The target is the TRASH transcription regulator C-terminal prokaryotic domain-containing protein from Acidobacteriota. Its site combines a loop carrying valine and methionine with helical stretches rich in lysine.

Target sequence: MLPMLLTLAAVVAPAPAAKPATNTKCPVMGDKIDAKKSPKVVVRGQEYYICCNSCKAKLEKDPDKYLNKDGSPKNAK

The starting minibinder has 78 residues: PSKLERAIMNLTNYARSQGVGGRFARALRRFRRDYARRPFEAARRLSRALRRALGGYMSPEMHALLEDFWDAVYDANS

Computed backbone of the complex, before any changes:
Amino acid sequence: MLPMLLTLAAVVAPAPAAKPATNTKCPVMGDKIDAKKSPKVVVRGQEYYICCNSCKAKLEKDPDKYLNKDGSPKNAK
Amino acid sequence: PSKLERAIMNLTNYARSQGVGGRFARALRRFRRDYARRPFEAARRLSRALRRALGGYMSPEMHALLEDFWDAVYDANS
Repeated sequence: MLPMLLTLAAVVAPAPAAKPATNTKCPVMGDKIDAKKSPKVVVRGQEYYICCNSCKAKLEKDPDKYLNKDGSPKNAK
Repeated sequence: PSKLERAIMNLTNYARSQGVGGRFARALRRFRRDYARRPFEAARRLSRALRRALGGYMSPEMHALLEDFWDAVYDANS
């Protein structure tokens, strides 16, 4: 009777779901957003509402330009 | 001139080309009054004032100029 070898393959857990967006203005251009219609982008585990596709690209490419270290938008100050 | 002043000059030239130079100049005076204390709020108000002066229309050129303006505001205040 062969002993059962438990080969525990390291299961890479799926990335945790991104935290829901809470921003009320686009982090890139400061335009007011509509939470029901505005597109979203995920950056470092956080969702953000954005106002346009170019804003999405800018936020994805250089998040530290628009976001504080805690993930809050700089333009909220 | 700084990146911010170049961006402001380009917005001013655009506003003049669209016939709203006077209205934009008044909004720009408010921006300059408020910018040091609340730069992002001032930038939002200036952007909104230009959009309202043009009836809410956002041409591709205006959109690009506003993106450059915001980029300069972020660079100056990061």

The site centres on target loop residues P27 to D31 and helix residues K58, K65, Y66, K74 and N75. Every structure and outcome here is computed, with nothing measured in a lab. Each step mutates the template, meaning the best binder so far, and is compared with it.

What does L to M at position 66 do? In binder helix 4, L66 only grazes target M29. Affinity is expected to stay about the same. Methionine makes the same marginal contact, which may explain the tolerance, although binder Y74 loses its hydrogen bond to the target's V28 backbone.

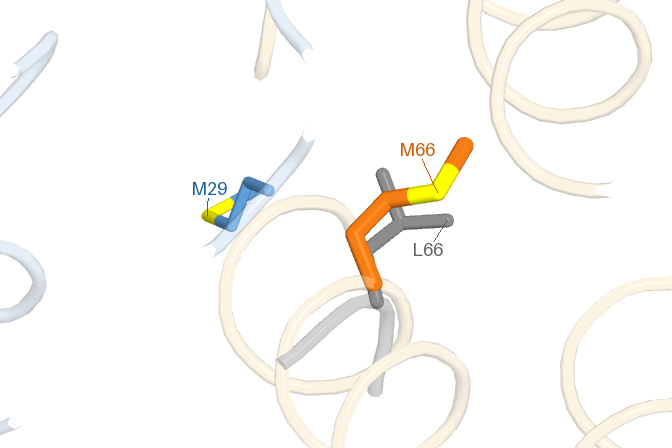
L to M at position 66 beside target M29, with the old side chain gray, the new one orange and target residues blue. The close-ups each come from a single predicted structure, whose polar contacts are dashed; some don't hold up in repeat predictions, and the text doesn't count them.

What about E to M at position 67 with D to Q at position 71? In helix 4, E67 rests against target M29 and K58, hydrogen-bonds to S54 and forms a salt bridge with K58, while D71 touches target K65 and pairs with its charge. Predicted affinity hardly moves. M67 packs against target V28, M29 and K58, and Q71 touches K58 and hydrogen-bonds to K65 and Y66. These contacts may offset the lost salt bridges.

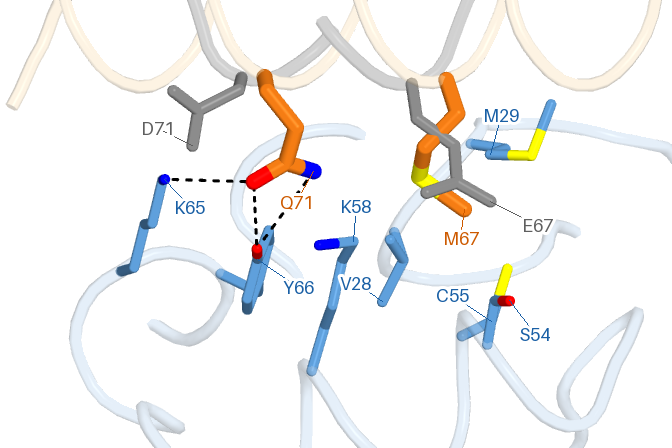
E to M at position 67 and D to Q at position 71, with target M29, K58, K65 and Y66.

How do R to Y at position 51 and Y to S at position 74 fare together? R51, in helix 3, forms a salt bridge with target D31. Y74, in helix 4, nestles among target V28, K65, Y66 and N75, hydrogen-bonding to N75 and the P27 and V28 backbones. The pair is expected to reduce affinity greatly, and no reliable complex emerges. Losing the ring, the salt bridge or both could be responsible.

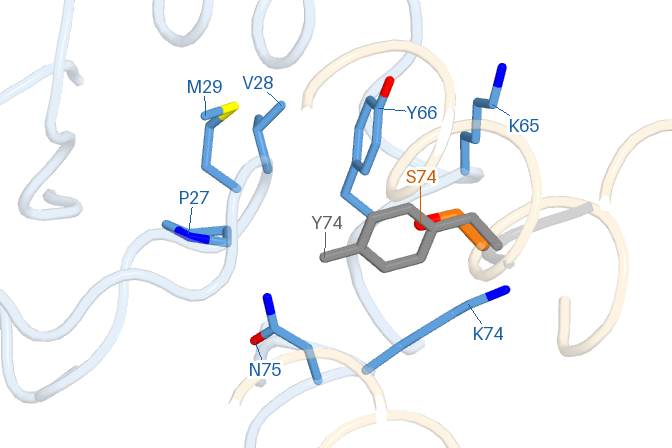
Y to S at position 74, with target P27, V28, K65, Y66 and N75.

What follows from F to E at position 40? This helix 3 ring lies against target K74 and N75. The mutation is expected to reduce affinity sharply, leaving the binder's placement uncertain. Even beside a lysine, a negative charge apparently cannot replace the ring's broad nonpolar face.

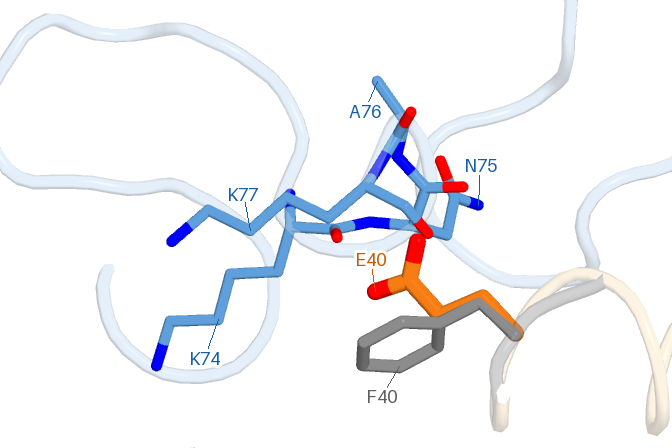
F to E at position 40, laid onto the template's pose near target K74 and N75.

How does E to A at position 67 compare? The template's glutamate contacts target M29, S54 and K58. Little change in affinity is expected. Alanine keeps only the contact with M29, which binder H63 now also touches. The glutamate's polar bonds seem to add little, perhaps because water competes for them.

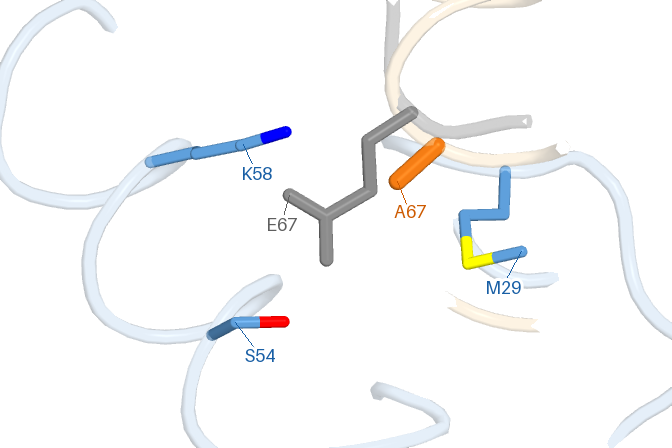
E to A at position 67, with target M29, S54 and K58.

What happens with R to V at position 51 and E to K at position 67? The old residues form salt bridges with target D31 and K58, respectively. Together the mutations are expected to reduce affinity severely, and the contacts cannot be placed with confidence. Valine cannot pair with D31, and lysine may repel K58, but this step does not separate the effects.

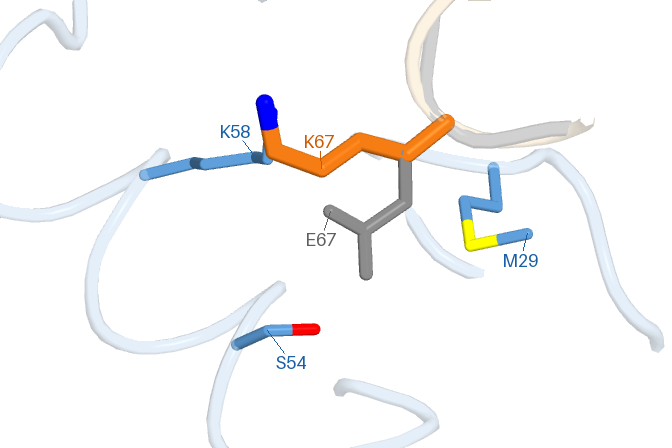
E to K at position 67, laid onto the template's pose near target M29, S54 and K58.

What is the effect of R to S at position 44? From helix 3, R44 touches target G30 and the similarly charged K25, and hydrogen-bonds to the N75 backbone. Expected affinity is essentially unchanged. Serine bonds to the target's G30 backbone instead, and relief from repulsion may balance the lost packing.

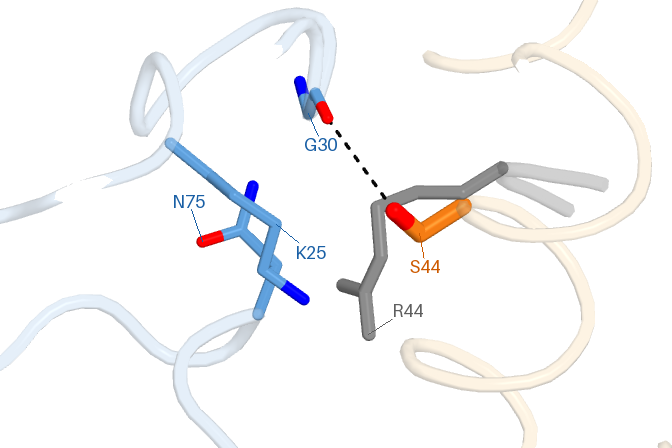
R to S at position 44, with target K25, G30 and N75.

What comes of E to M at position 67 with S to D at position 78? E67 meets target M29, S54 and K58, while S78, on the binder's tail, just brushes target K74. This pair is expected to enhance affinity, and the variant replaces the starting design as the template. M67 packs against target M29, S54 and K58, binder H63 reaches M29, and D78 still only skims K74. Nonpolar packing and charge attraction could both contribute, though neither mutation is tested alone.

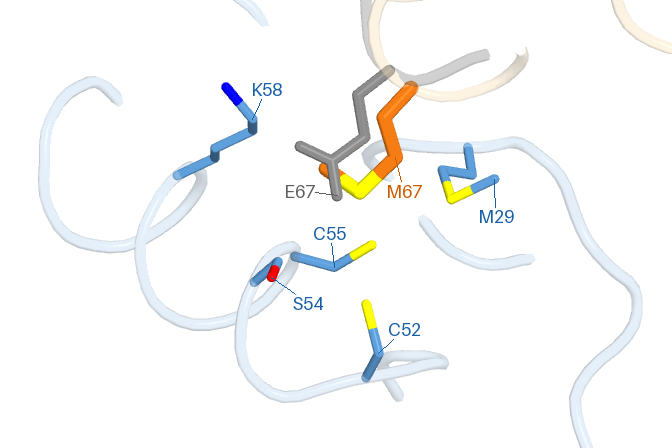
E to M at position 67, with target M29, S54 and K58.

Where do W to Q at position 70 and D to Q at position 78 lead? W70, in helix 4, covers target M29, G30 and N75 and hydrogen-bonds to the M29 backbone; D78 grazes target K74. The combination is expected to reduce affinity. Q70 retains only the M29 interactions, and Q78 scarcely reaches target K65 and K74. Binder H63 also loses its M29 contact, and binder Y74 its bond to V28. The missing ring is a plausible cause, but so is the missing charge.

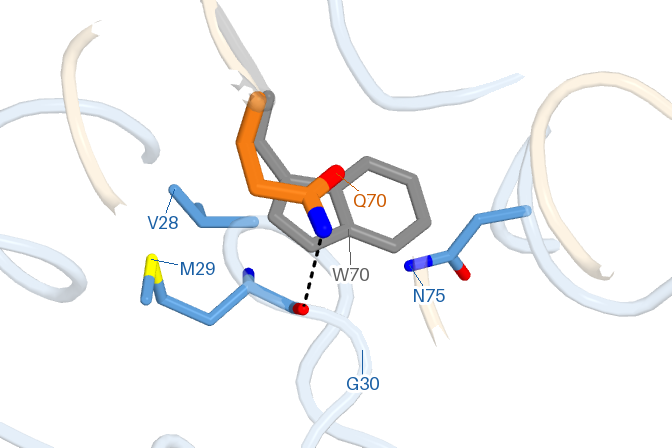
W to Q at position 70, with target M29, G30 and N75.

And W to L at position 70? The tryptophan spans target M29, G30 and N75 and bonds to the M29 backbone. Leucine is expected to reduce affinity drastically, with no dependable pose. It has neither the broad ring nor the side-chain hydrogen bond donor that tryptophan and glutamine share, suggesting that nonpolar character alone is insufficient.

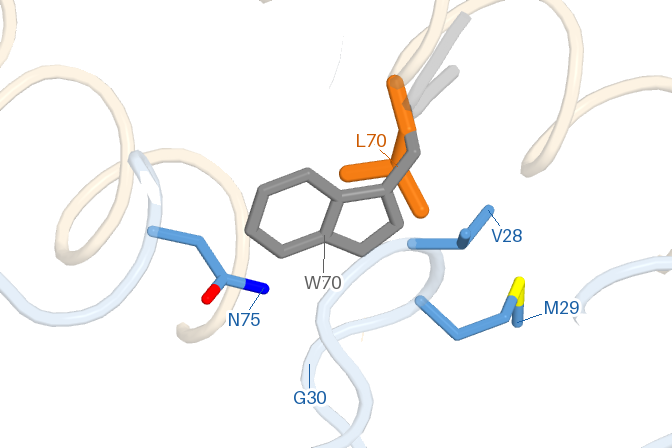
W to L at position 70, with target M29, G30 and N75.

How does the binder respond to Y to E at position 74? The tyrosine sits among target V28, K65, Y66 and N75, bonding to the loop backbone. A large loss of affinity is predicted, and no clear arrangement emerges. A charged group is probably costly to shield from water where the ring sits.

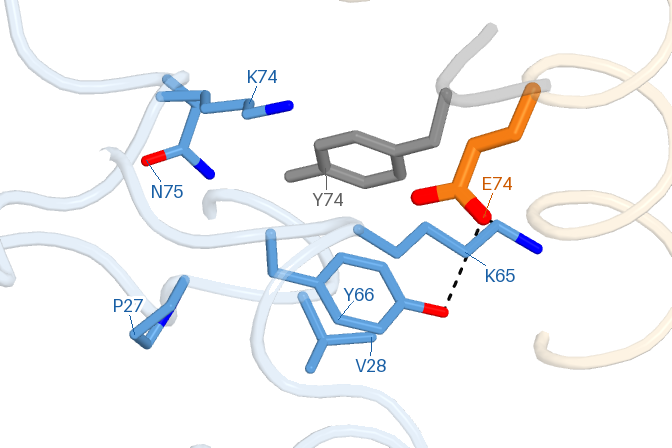
Y to E at position 74, with target V28, K65, Y66 and N75.

What does R to Y at position 44 bring? In this template, R44 leans on target K25 and bonds to the N75 backbone. Tyrosine is expected to reduce affinity. It packs against target K25 and G30, and binder E41 gains a salt bridge with K25. Unlike arginine or serine, however, it makes no hydrogen bond to the target backbone, which may outweigh those gains.

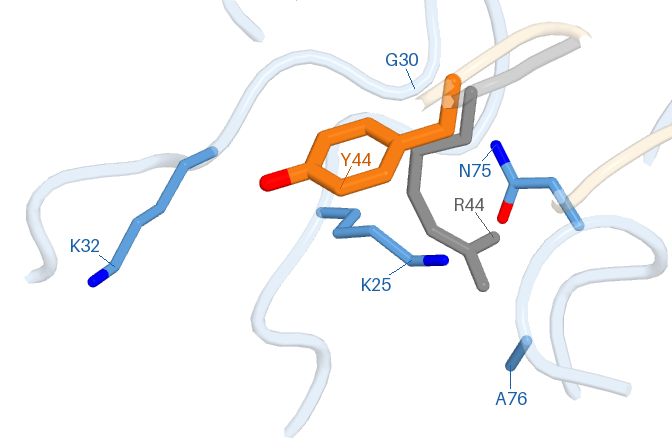
R to Y at position 44, with target K25, G30 and N75.

What about R to K at position 44? Again the arginine lies against target K25 while bonding to the N75 backbone. The mutation is expected to enhance affinity and joins the template. Lysine keeps the N75 bond and, in this model, no longer presses against K25, possibly easing repulsion.

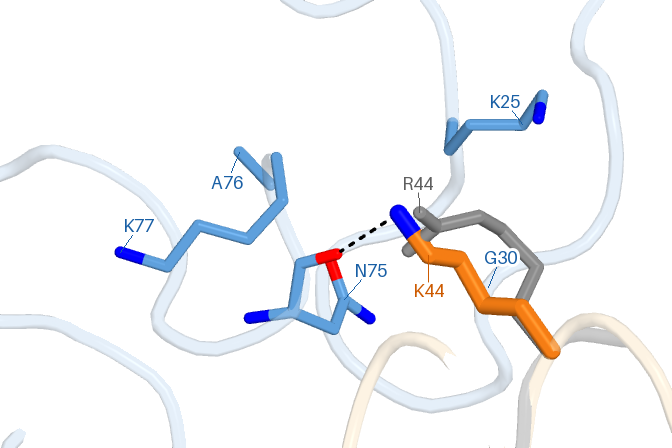
R to K at position 44, with target K25, G30 and N75.

How does F to S at position 40 turn out? The phenylalanine rests on target K74 and N75. Serine is expected to reduce affinity steeply, and the complex cannot be modelled reliably. As with glutamate, the likely cost is the ring's packing surface.

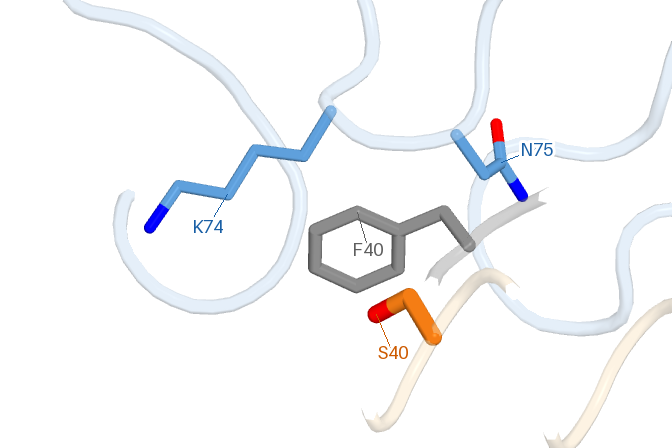
F to S at position 40, with target K74 and N75.

What results from Y to I at position 74? The tyrosine packs against target V28, K65 and Y66 and hydrogen-bonds to P27, V28 and N75. Predicted affinity falls a long way, with no trustworthy pose. Isoleucine is nonpolar, but its short, branched shape probably cannot stand in for a flat ring.

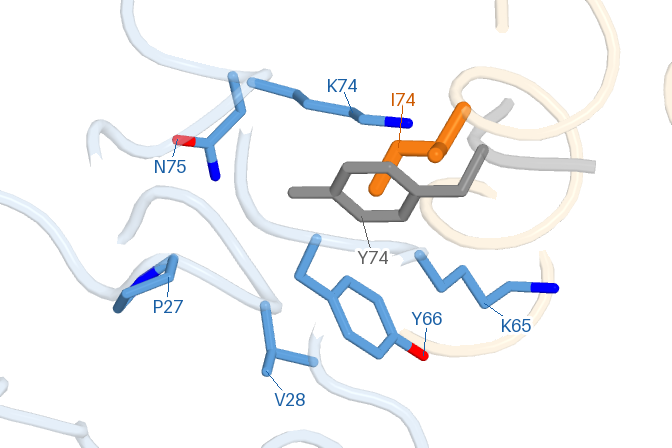
Y to I at position 74, with target V28, K65, Y66 and N75.

And Y to F at position 74? This removes the hydroxyl from the residue that bonds to target P27, V28 and N75. Phenylalanine is expected to enhance affinity and is carried into the template. Those hydrogen bonds disappear, but F74 packs against target V28, K65, Y66 and N75, and binder W70 gains contact with target G30. The ring appears to be what matters, while the hydroxyl may not repay the cost of leaving water.

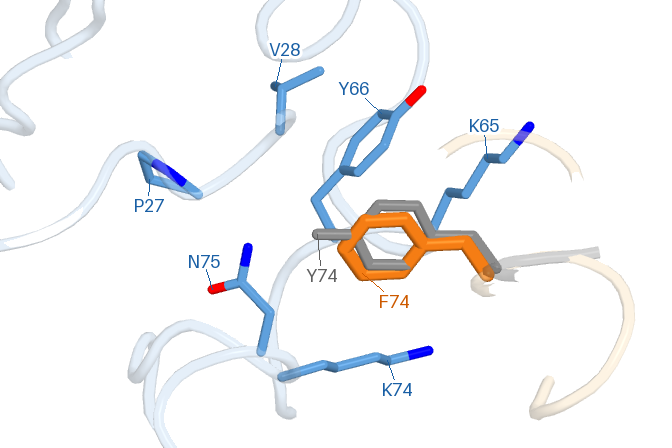
Y to F at position 74, with target P27, V28, K65, Y66 and N75.

What does D to W at position 71 do? The aspartate forms a salt bridge with target K65. Tryptophan is expected to reduce affinity greatly, and its contacts are uncertain. Since glutamine is tolerated here alongside binder M67, excess bulk seems a likelier cause than lost charge alone.

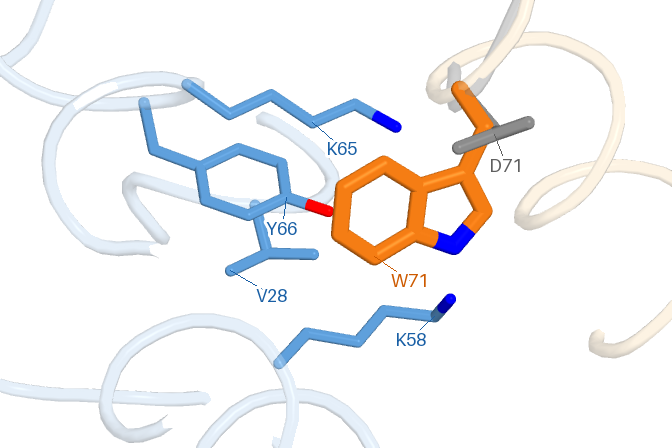
D to W at position 71, laid onto the template's pose near target V28, K58, K65 and Y66.

How does H to R at position 63 fare? This helix 4 histidine touches target M29. No appreciable change in affinity is expected, so the template stands. Arginine lies against target C52 instead, apparently trading one modest contact for another.

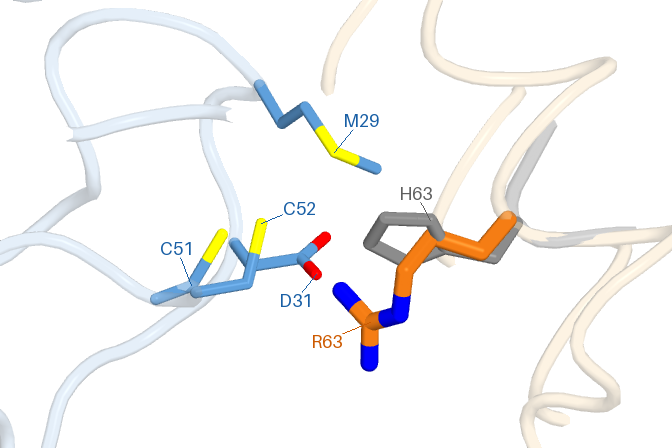
H to R at position 63, with target M29 and C52.

The best design in the series carries R to K at position 44, E to M at position 67, Y to F at position 74 and S to D at position 78. Together these are expected to enhance affinity greatly over the start, and the interface is predicted with confidence.

Final sequence: PSKLERAIMNLTNYARSQGVGGRFARALRRFRRDYARRPFEAAKRLSRALRRALGGYMSPEMHALLMDFWDAVFDAND

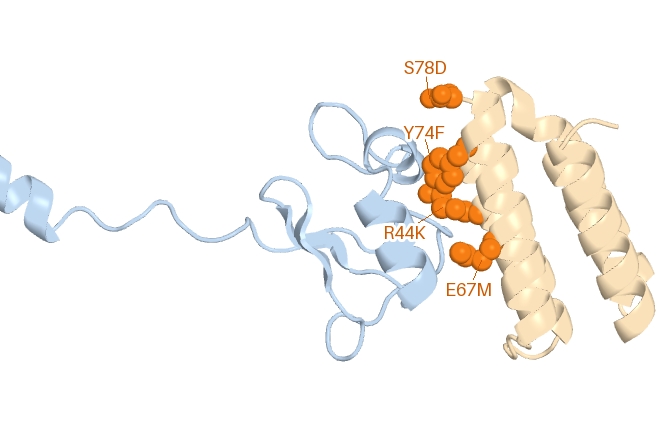
The whole final complex, with the target pale blue, the binder pale orange and side chains that differ from the start as orange spheres.

Against this target, the predictions favor three aromatic binder residues: F40 against target K74 and N75, W70 over target M29 and G30 with a hydrogen bond to the backbone, and F74 among target V28, K65, Y66 and N75. At binder position 44 they favor a side chain that bonds to the target backbone. Lysine does best, although it lies near target K25 in the final model. Methionine suits position 67 in combination with D78, and positions 63 and 66 tolerate the mutations tried.

Around this core, the final model pairs opposite charges: binder R51 with target D31, binder D71 and D75 with target K65, and binder D78 with target K74. The worth of each pair alone remains unsettled. The predictions argue against nonaromatic replacements at 40, 70 or 74, against tyrosine at 44 or tryptophan at 71, and against removing R51 while placing a positive charge at 67.